Biochemist: Which surface of this response regulatory domain-containing protein does our antibody Fv cover? I have both sequences, numbered sequentially along each chain.

Target: MVGSRPMEILLVDDSRGDARLVKEALREEAPLDTLHHVIDGVEAMAFLHRNGAYADKPRPDIVLLDLNMPKMDGREVLRAIKSDPSLKTIPVVTLTTSTQREDVDYCYSTGVNAFISKPVNLDDFIHTVRQFKQFWLSVATLPHPHAA

Starting Fv: VH: EVQLQESGPSLVKPSQTLSLTCSVTGDSIRIYYWSWIRKFPGNKLEYMGYISEYGRTDYHPSLKSRISITRDTSKNQYYLQLNSVTTEDTATYYCASDDSGVWGAGTTVTVSS VL: DIVLTQSPATLSVTPGDSVSLSCRASQSVSIHLHWYQQKSHESPRLLIKYLSYRVSGIPSRFSGSGSGTDFTLSINSVETEDFGMYFCQQSLEDILTFGGGTKLEIK

Predicted structure:
């Protein structure tokens, strides 16, 4: 038997609008206080390392990652996560506007766990996020977090 | 049925601070995003900035040095403070719920000596 | 920041005409493009959200379309209550931006 438990999701996306849609899609199926949003790669790495303002934040069970962001983009974040022995076991799933084959190939060669492109309409966006939640947070078994 | 109501002075002198209050009913300001937007003479709209559900703010780059948005969740109110105003700040000021797209009625502020 | 350019600046029509208002973004805004109407002495009213999703209570003569950087608000058979300003607005980024507006006026 697989029991559902609250999962900590780190959403890395510079779009306030997309983050709002992700929260909306998850509202009916999970407590929204477990969705953590940061707006760029610099903040994502600070969150993952529990630096500064994030010292009291939980280790994420999964990362939802946009690729196109200012400062430190999502390709750099993915590489940083997967090259760090303390972070590399955290599943990383893209949710990105990119549909480029080069991005798909790069992400999988770097160790992404799934590549999801953002749909181009509201209903499909909501549906896609709910499918992500269903598979990764209800069906899949995720690695146990390391002790902090 | 979220409703927003602006209040504050209609006349402010140059170099002073413009302070406005938005009173919100129908929703808690602890959820979603709450903003200040202004309309200049000539119908140009400018998004001034927001305060989020957990108190995070961000501001239009041209205003960052002199703007502050704060809130009081116990009163369900949020506030605009714009320092060092000039006649270029004469506008109608709106508070708005970004998520629902509902705006207050607006308050016209004139900056004049 | 993302710049939204609306055209035309003014559109003069007779009630009953059908019209299209254009909004072009300086970079893709994905699905985060919305349309507001503002009549004289009123606050803006949201008409269309997320490209084409009409807000409850908005007449079906209003429709939105487009993708990425090029967007259109269409009004089938303009009615006298439709005259006023129309603004597009993006919500992809933290700092929202508005187009310069299109004034829809009676010919």
């Amino acid at each position: 038997m697989v029991g559902s438990r609250p999962m900590e999701i780190l959403l890395v996306d510079d779009s306030r609008g997309d983050a709002r849609l992700v929260k909306e899609a998850l509202r009916e199926e999970a407590p929204l206080d477990t969705l953590h949003h940061v707006i760029d790669g610099v903040e994502a790495m600070a969150f993952l390392h529990r630096n500064g303002a994030y010292a009291d934040k939980p280790r994420p069970d999964i990362v939802l990652l946009d690729l196109n962001m200012p400062k430190m983009d999502g390709r750099e974040v993915l590489r940083a996560i997967k090259s760090d022995p303390s972070l590399k076991t955290i599943p990383v799933v893209t949710l990105t506007t990119s549909t480029q084959r080069e991005d798909v190939d790069y992400c999988y060669s770097t160790g992404v766990n799934a590549f999801i492109s953002k749909p181009v309409n509201l209903d499909d966006f909501i549906h896609t996020v709910r499918q992500f939640k269903q598979f990764w947070l209800s069906v899949a078994t995720l690695p146990h977090p390391h002790a902090a | 049925e979220v409703q927003l109501q602006e209040s504050g002075p209609s006349l402010v002198k140059p170099s002073q601070t413009l302070s406005l209050t938005c009173s919100v009913t129908g929703d808690s300001i602890r959820i979603y995003y709450w903003s200040w937007i202004r309309k200049f003479p000539g119908n140009k709209l400018e998004y001034m900035g927001y305060i989020s559900e957990y108190g995070r703010t961000d501001y239009h780059p041209s205003l960052k040095s002199r703007i502050s948005i704060t809130r009081d969740t116990s009163k369900n109110q949020y506030y605009l403070q714009l320092n060092s105003v000039t006649t270029e700040d004469t506008a109608t000021y709106y508070c708005a719920s970004d998520d629902s797209g509902v705006w207050g009625a607006g308050t016209t502020v004139t900056v004049s000596s | 920041d993302i710049v939204l350019t609306q055209s035309p600046a003014t559109l003069s029509v007779t009630p009953g005409d059908s019209v299209s208002l254009s909004c072009r973004a300086s970079q893709s805004v994905s699905i985060h493009l919305h349309w507001y109407q503002q009549k004289s002495h009123e606050s803006p009213r949201l008409l269309i959200k997320y490209l084409s999703y009409r807000v409850s209570g908005i007449p079906s003569r209003f429709s939105g379309s487009g993708s990425g950087t090029d967007f259109t608000l269409s009004i089938n058979s303009v009615e006298t209550e439709d005259f006023g300003m129309y603004f597009c607005q993006q919500s992809l980024e933290d700092i929202l931006t508005f187009g310069g507006g299109t004034k829809l006026e009676i010919k």

Structural biologist: Mainly the target helix bearing R16, R20, L21 and K23, plus a neighboring patch from V120 to L122. All structures and binding changes here are computed, not measured. I call antibody residues heavy or light; the rest are the target's.

Biochemist: What does heavy Y32W/E53Q with light I31F do to affinity?

Structural biologist: It raises predicted affinity greatly, making this the current lead. In CDR-H1, heavy W32 extends the tyrosine's R20 contact to A19, K23, L35 and H37. In CDR-L1, light F31 keeps L21 and V120 through L122 and adds F125. Heavy Q53 gives up a salt bridge to K23. Larger rings plausibly bury more surface, but the pose also shifts, and no single replacement can take the credit.

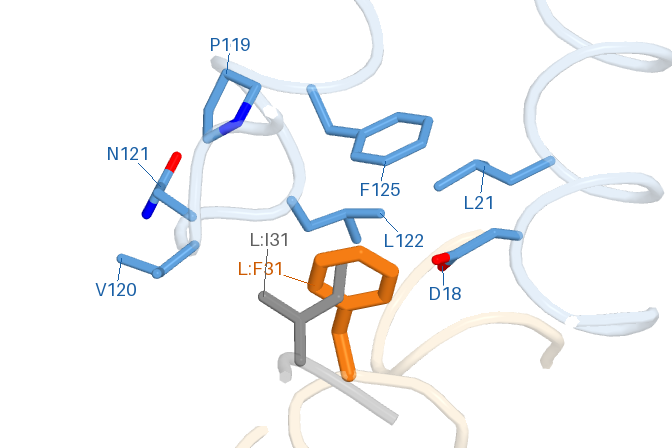
Light I31F beside target L21, L122 and F125, with the old side chain gray, the new one orange and target residues blue. Dashes in these pictures mark polar contacts in a single prediction; the text goes by what most predictions agree on, which may be fewer bonds.

Biochemist: Is the binder improved by light F31L/Y53H?

Structural biologist: It appears not; predicted binding worsens. Light L31 loses L21, V120 and F125, while light H53 in CDR-L2 keeps L122 but loses I126 and a hydrogen bond to D123. Both smaller side chains seem to leave this largely hydrophobic patch less covered.

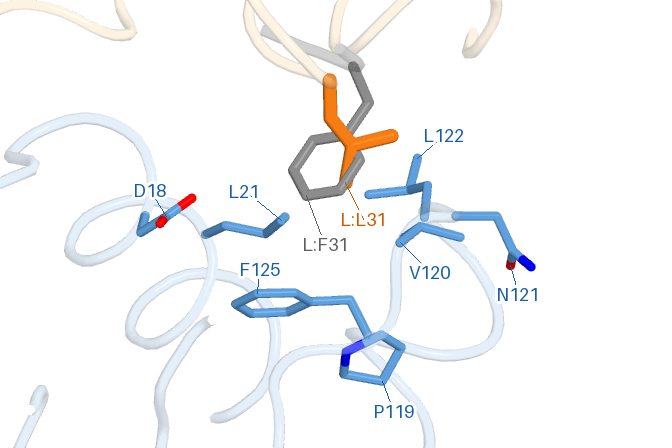
Light F31L with target L21, V120, L122 and F125.

Biochemist: What does heavy Y54E/R56W do to the strength of the complex?

Structural biologist: It weakens the modelled complex sharply. In CDR-H2, heavy Y54 hydrogen-bonds to H36 and rests against the target's F47, Y54 and K57. Glutamate retains only target Y54 and sits near E43, which probably repels it. Heavy W56, like the arginine, only grazes the target.

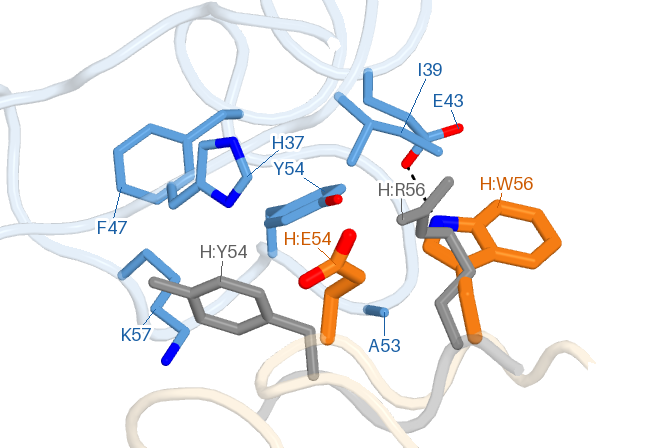
Heavy Y54E/R56W with target E43, F47, Y54 and K57.

Biochemist: How does heavy W32F/Y33P with light F31L affect affinity?

Structural biologist: Predicted affinity plunges, and no reliable binding arrangement emerges, so I cannot describe new contacts. The variant shrinks two broadly engaged rings and removes heavy Y33, which touches R16 and H37. Proline might also distort CDR-H1.

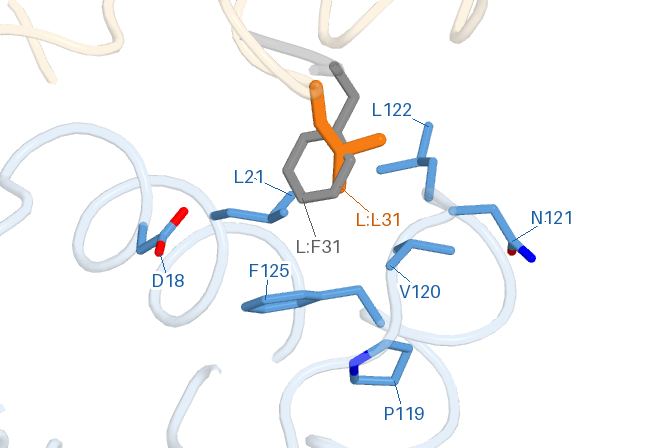
Light F31L with target L21, N121, L122 and F125.

Biochemist: Does light V55A/L96P improve the binder?

Structural biologist: It appears so; predicted binding improves, and this becomes the current lead. Light 55 in CDR-L2 has no lasting target contact either way, and light 96 in CDR-L3 only brushes R16 before and after. The contacts don't explain the gain.

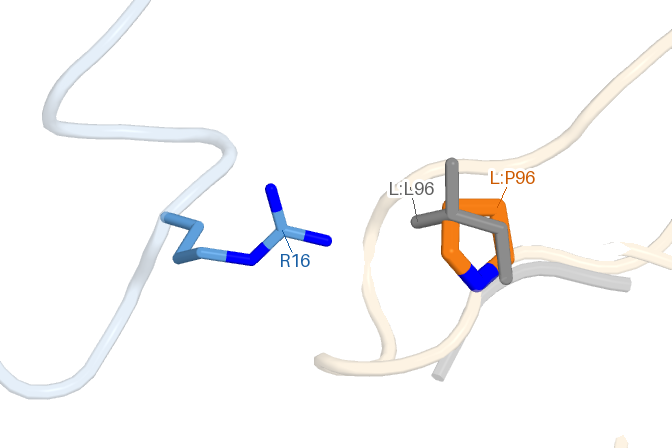
Light L96P near target R16.

Biochemist: What happens to the complex with heavy Y54R/S100Y?

Structural biologist: It is predicted to be much weaker. Heavy R54 forms a salt bridge with E43 but abandons H36, F47 and K57. Heavy Y100 in CDR-H3 leans more fully on R20, while heavy Y47 and D98 lose hydrogen bonds to R16 and R20. The new charge pair apparently cannot repay these losses.

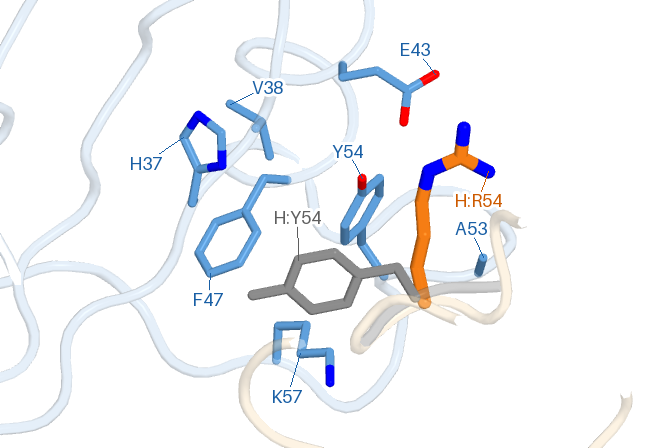
Heavy Y54R with target E43, F47, Y54 and K57.

Biochemist: What does heavy Y33F with light F31Y do to affinity?

Structural biologist: It lowers predicted affinity. Heavy F33 still touches R16 and H37 but lacks the hydroxyl that bonds to H37. Light Y31 gains a hydrogen bond to D18 yet loses V120 and F125. A hydroxyl may suit the first site better than the second.

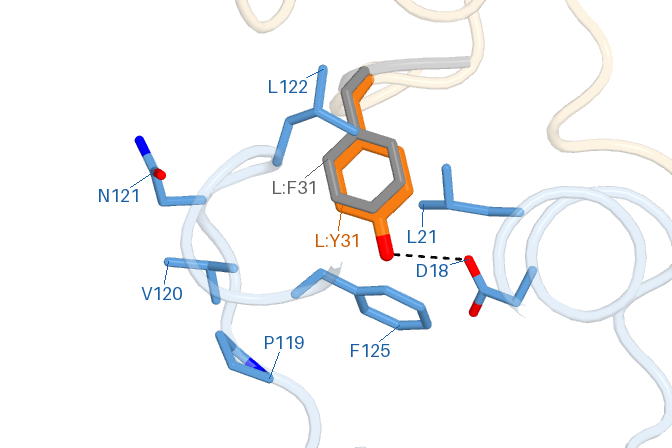
Light F31Y with target D18, V120 and F125.

Biochemist: Is heavy Y50K with light Y50W an improvement?

Structural biologist: It appears not; computed binding is far worse. Heavy Y50 in CDR-H2 lies against R16, so lysine puts positive charge beside positive charge, and heavy Y33 and Y47 lose R16 too. Light W50 in CDR-L2 adds contact with E24 but drops the tyrosine's hydrogen bonds to the G17 and L21 backbone. Either change could be costly.

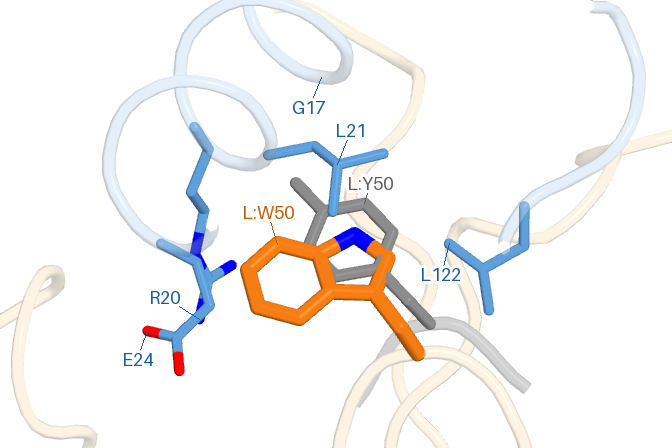
Light Y50W with target G17, R20, L21 and E24.

Biochemist: What does heavy Y54W with light F31R do to the complex?

Structural biologist: It greatly weakens it in the prediction. Heavy W54 keeps the tyrosine's neighbors, adds V38, and hydrogen-bonds to the H37 backbone instead of H36. Light R31 pairs with D18, losing N121 but still touching L21, L122 and F125. Burying charge among those hydrophobic residues may be expensive, though the contacts alone don't explain so large a drop.

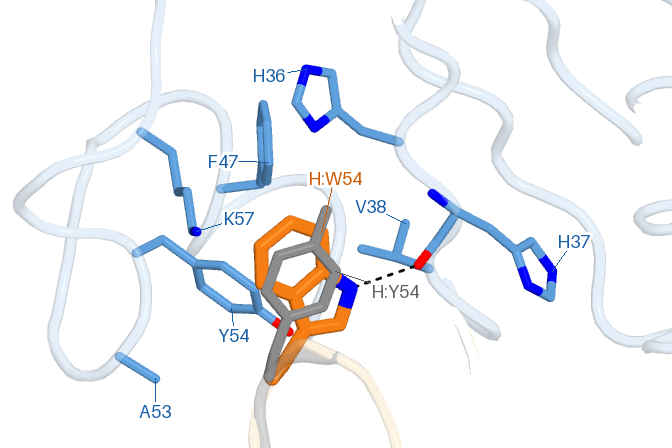
Heavy Y54W with target H36, H37, V38 and F47.

Biochemist: Where does heavy Y33K/R56L take affinity?

Structural biologist: Far down, by prediction. Heavy K33 still hydrogen-bonds to H37, but the ring's packing against R16 and H37 is gone. Heavy R56, which forms a salt bridge with E43 in the current lead, becomes a leucine touching the target's A53 and Y54. Losing both ring and charge pair probably outweighs that contact.

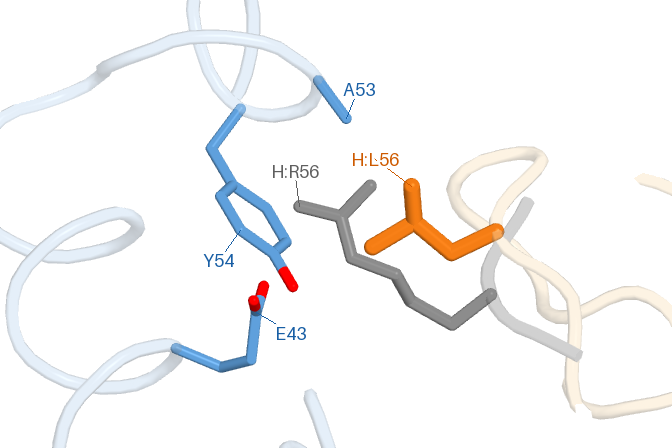
Heavy R56L with target E43, A53 and Y54.

Biochemist: Is the binder improved by heavy I31S/Y54F?

Structural biologist: It appears so; modelled binding strengthens, and this is now the current lead. Heavy S31 in CDR-H1 skims K23, where isoleucine had no consistent partner. Heavy F54 gives up the H36 hydrogen bond but nestles among the target's H36, V38, F47, Y54 and K57. Heavy Q53 gains hydrogen bonds to the L35 and H37 backbone. Perhaps the loop seats better against this strand, though either replacement could be responsible.

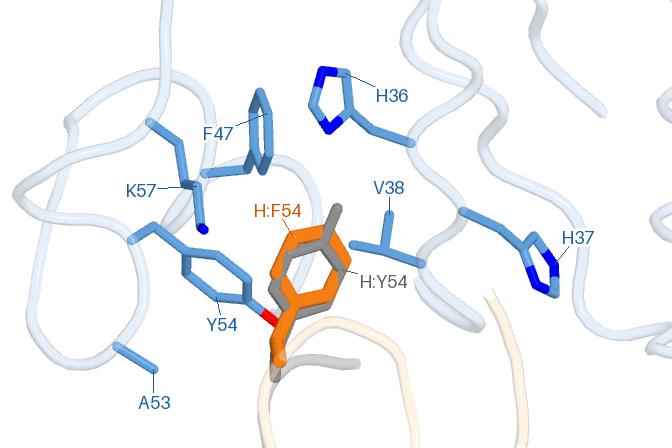
Heavy Y54F with target H36, V38, F47, Y54 and K57.

Biochemist: How strong is the complex with heavy S31I/Q53E and light F31L?

Structural biologist: Weaker, as modelled. Heavy I31 trades slight contact with K23 for slight contact with T34. Heavy E53 gains H36 and a salt bridge to K57 but loses both backbone bonds, and light L31 retains only L122. Both halves of the interface seem to loosen.

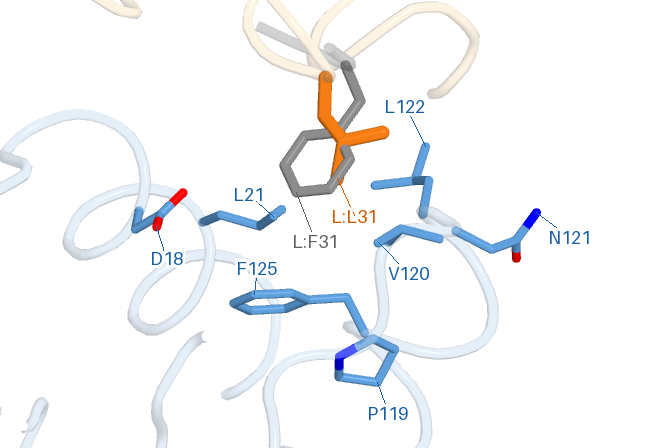
Light F31L with target L21, V120, L122 and F125.

Biochemist: What does heavy Q53E with light S30G/P96F do to affinity?

Structural biologist: It reduces predicted affinity. Light G30 in CDR-L1 loses a faint V120 contact, and light F96 presses more closely on R16. Heavy E53 again swaps the backbone bonds for H36 and K57, and heavy F54 again loses H36. The repetition suggests glutamine fits better, its amide both donating and accepting hydrogen bonds.

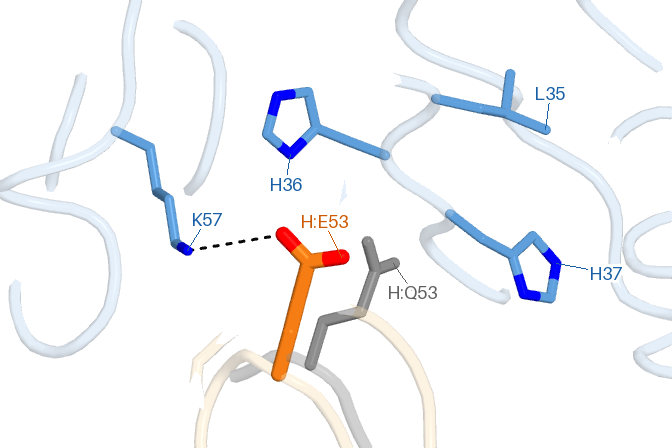
Heavy Q53E with target L35, H36, H37 and K57.

Biochemist: Does heavy W32E/D99I with light F31V make a better binder?

Structural biologist: It appears not; predicted binding deteriorates badly, and the antibody's placement becomes too uncertain to read contacts. Two large rings disappear, along with the aspartate at heavy 99 in CDR-H3 that forms salt bridges with K23 and R27. I cannot separate their effects.

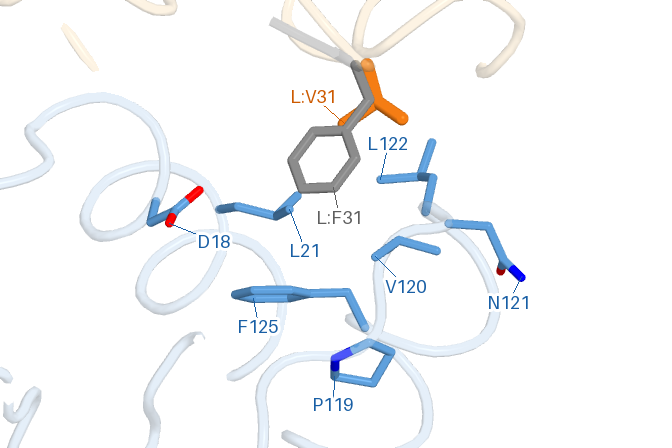
Light F31V with target L21, L122 and F125.

Biochemist: What does heavy S31G/Q53Y/D99N do to the strength of the complex?

Structural biologist: It is expected to weaken it greatly. Heavy G31 no longer reaches K23. Heavy Y53 keeps the H37 backbone bond but loses L35 and leans on the target's Y54 and K57, while heavy F54 loses H36 and K57, perhaps through crowding. Heavy N99 still touches K23 but forfeits both salt bridges.

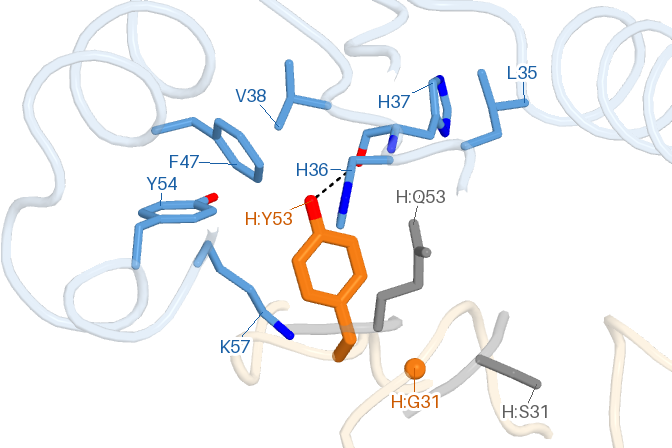
Heavy Q53Y/S31G with target L35, H37, Y54 and K57.

Biochemist: Which design is best overall?

Structural biologist: The one carrying heavy I31S/Y32W/E53Q/Y54F and light I31F/V55A/L96P. Its modelled interface is confident, and its predicted binding is far better than the starting design's.

Final Fv: VH: EVQLQESGPSLVKPSQTLSLTCSVTGDSIRSWYWSWIRKFPGNKLEYMGYISQFGRTDYHPSLKSRISITRDTSKNQYYLQLNSVTTEDTATYYCASDDSGVWGAGTTVTVSS VL: DIVLTQSPATLSVTPGDSVSLSCRASQSVSFHLHWYQQKSHESPRLLIKYLSYRASGIPSRFSGSGSGTDFTLSINSVETEDFGMYFCQQSLEDIPTFGGGTKLEIK

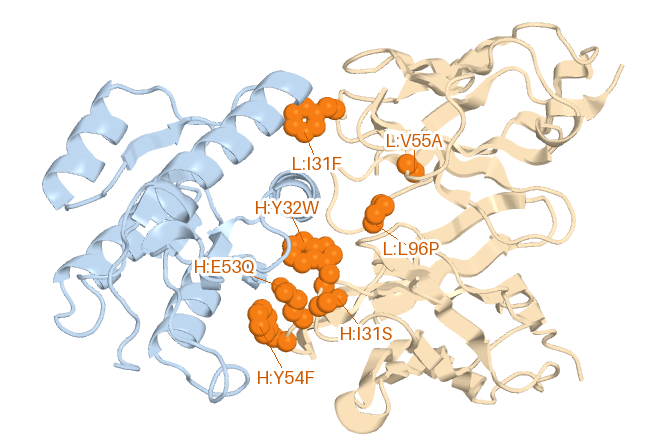
The whole final complex, target pale blue and binder pale orange, with side chains that differ from the start as orange spheres.

Biochemist: So what does this target want from a binder?

Structural biologist: The replacements come in groups, so preferences at single positions are inferences. The predictions favor three aromatic anchors: tryptophan at heavy 32 between the R20 helix and the L35 strand, phenylalanine at heavy 54 against V38 and F47, and phenylalanine at light 31 against L21, L122 and F125.

They also favor hydrogen bonding from heavy Y33 to H37, and from heavy Q53 and light Y50 to the target's backbone. R16 is surrounded by heavy Y33, Y47 and Y50 and paired with heavy D98 and light D94. Heavy D99 complements K23 and R27, heavy R56 meets E43, and light K49 meets E24.

They disfavor shrinking the anchors, putting charge at heavy 54 or light 31, and placing lysine beside R16. Variants that trade ring packing or backbone hydrogen bonds for a new salt bridge repeatedly fare worse in the predictions.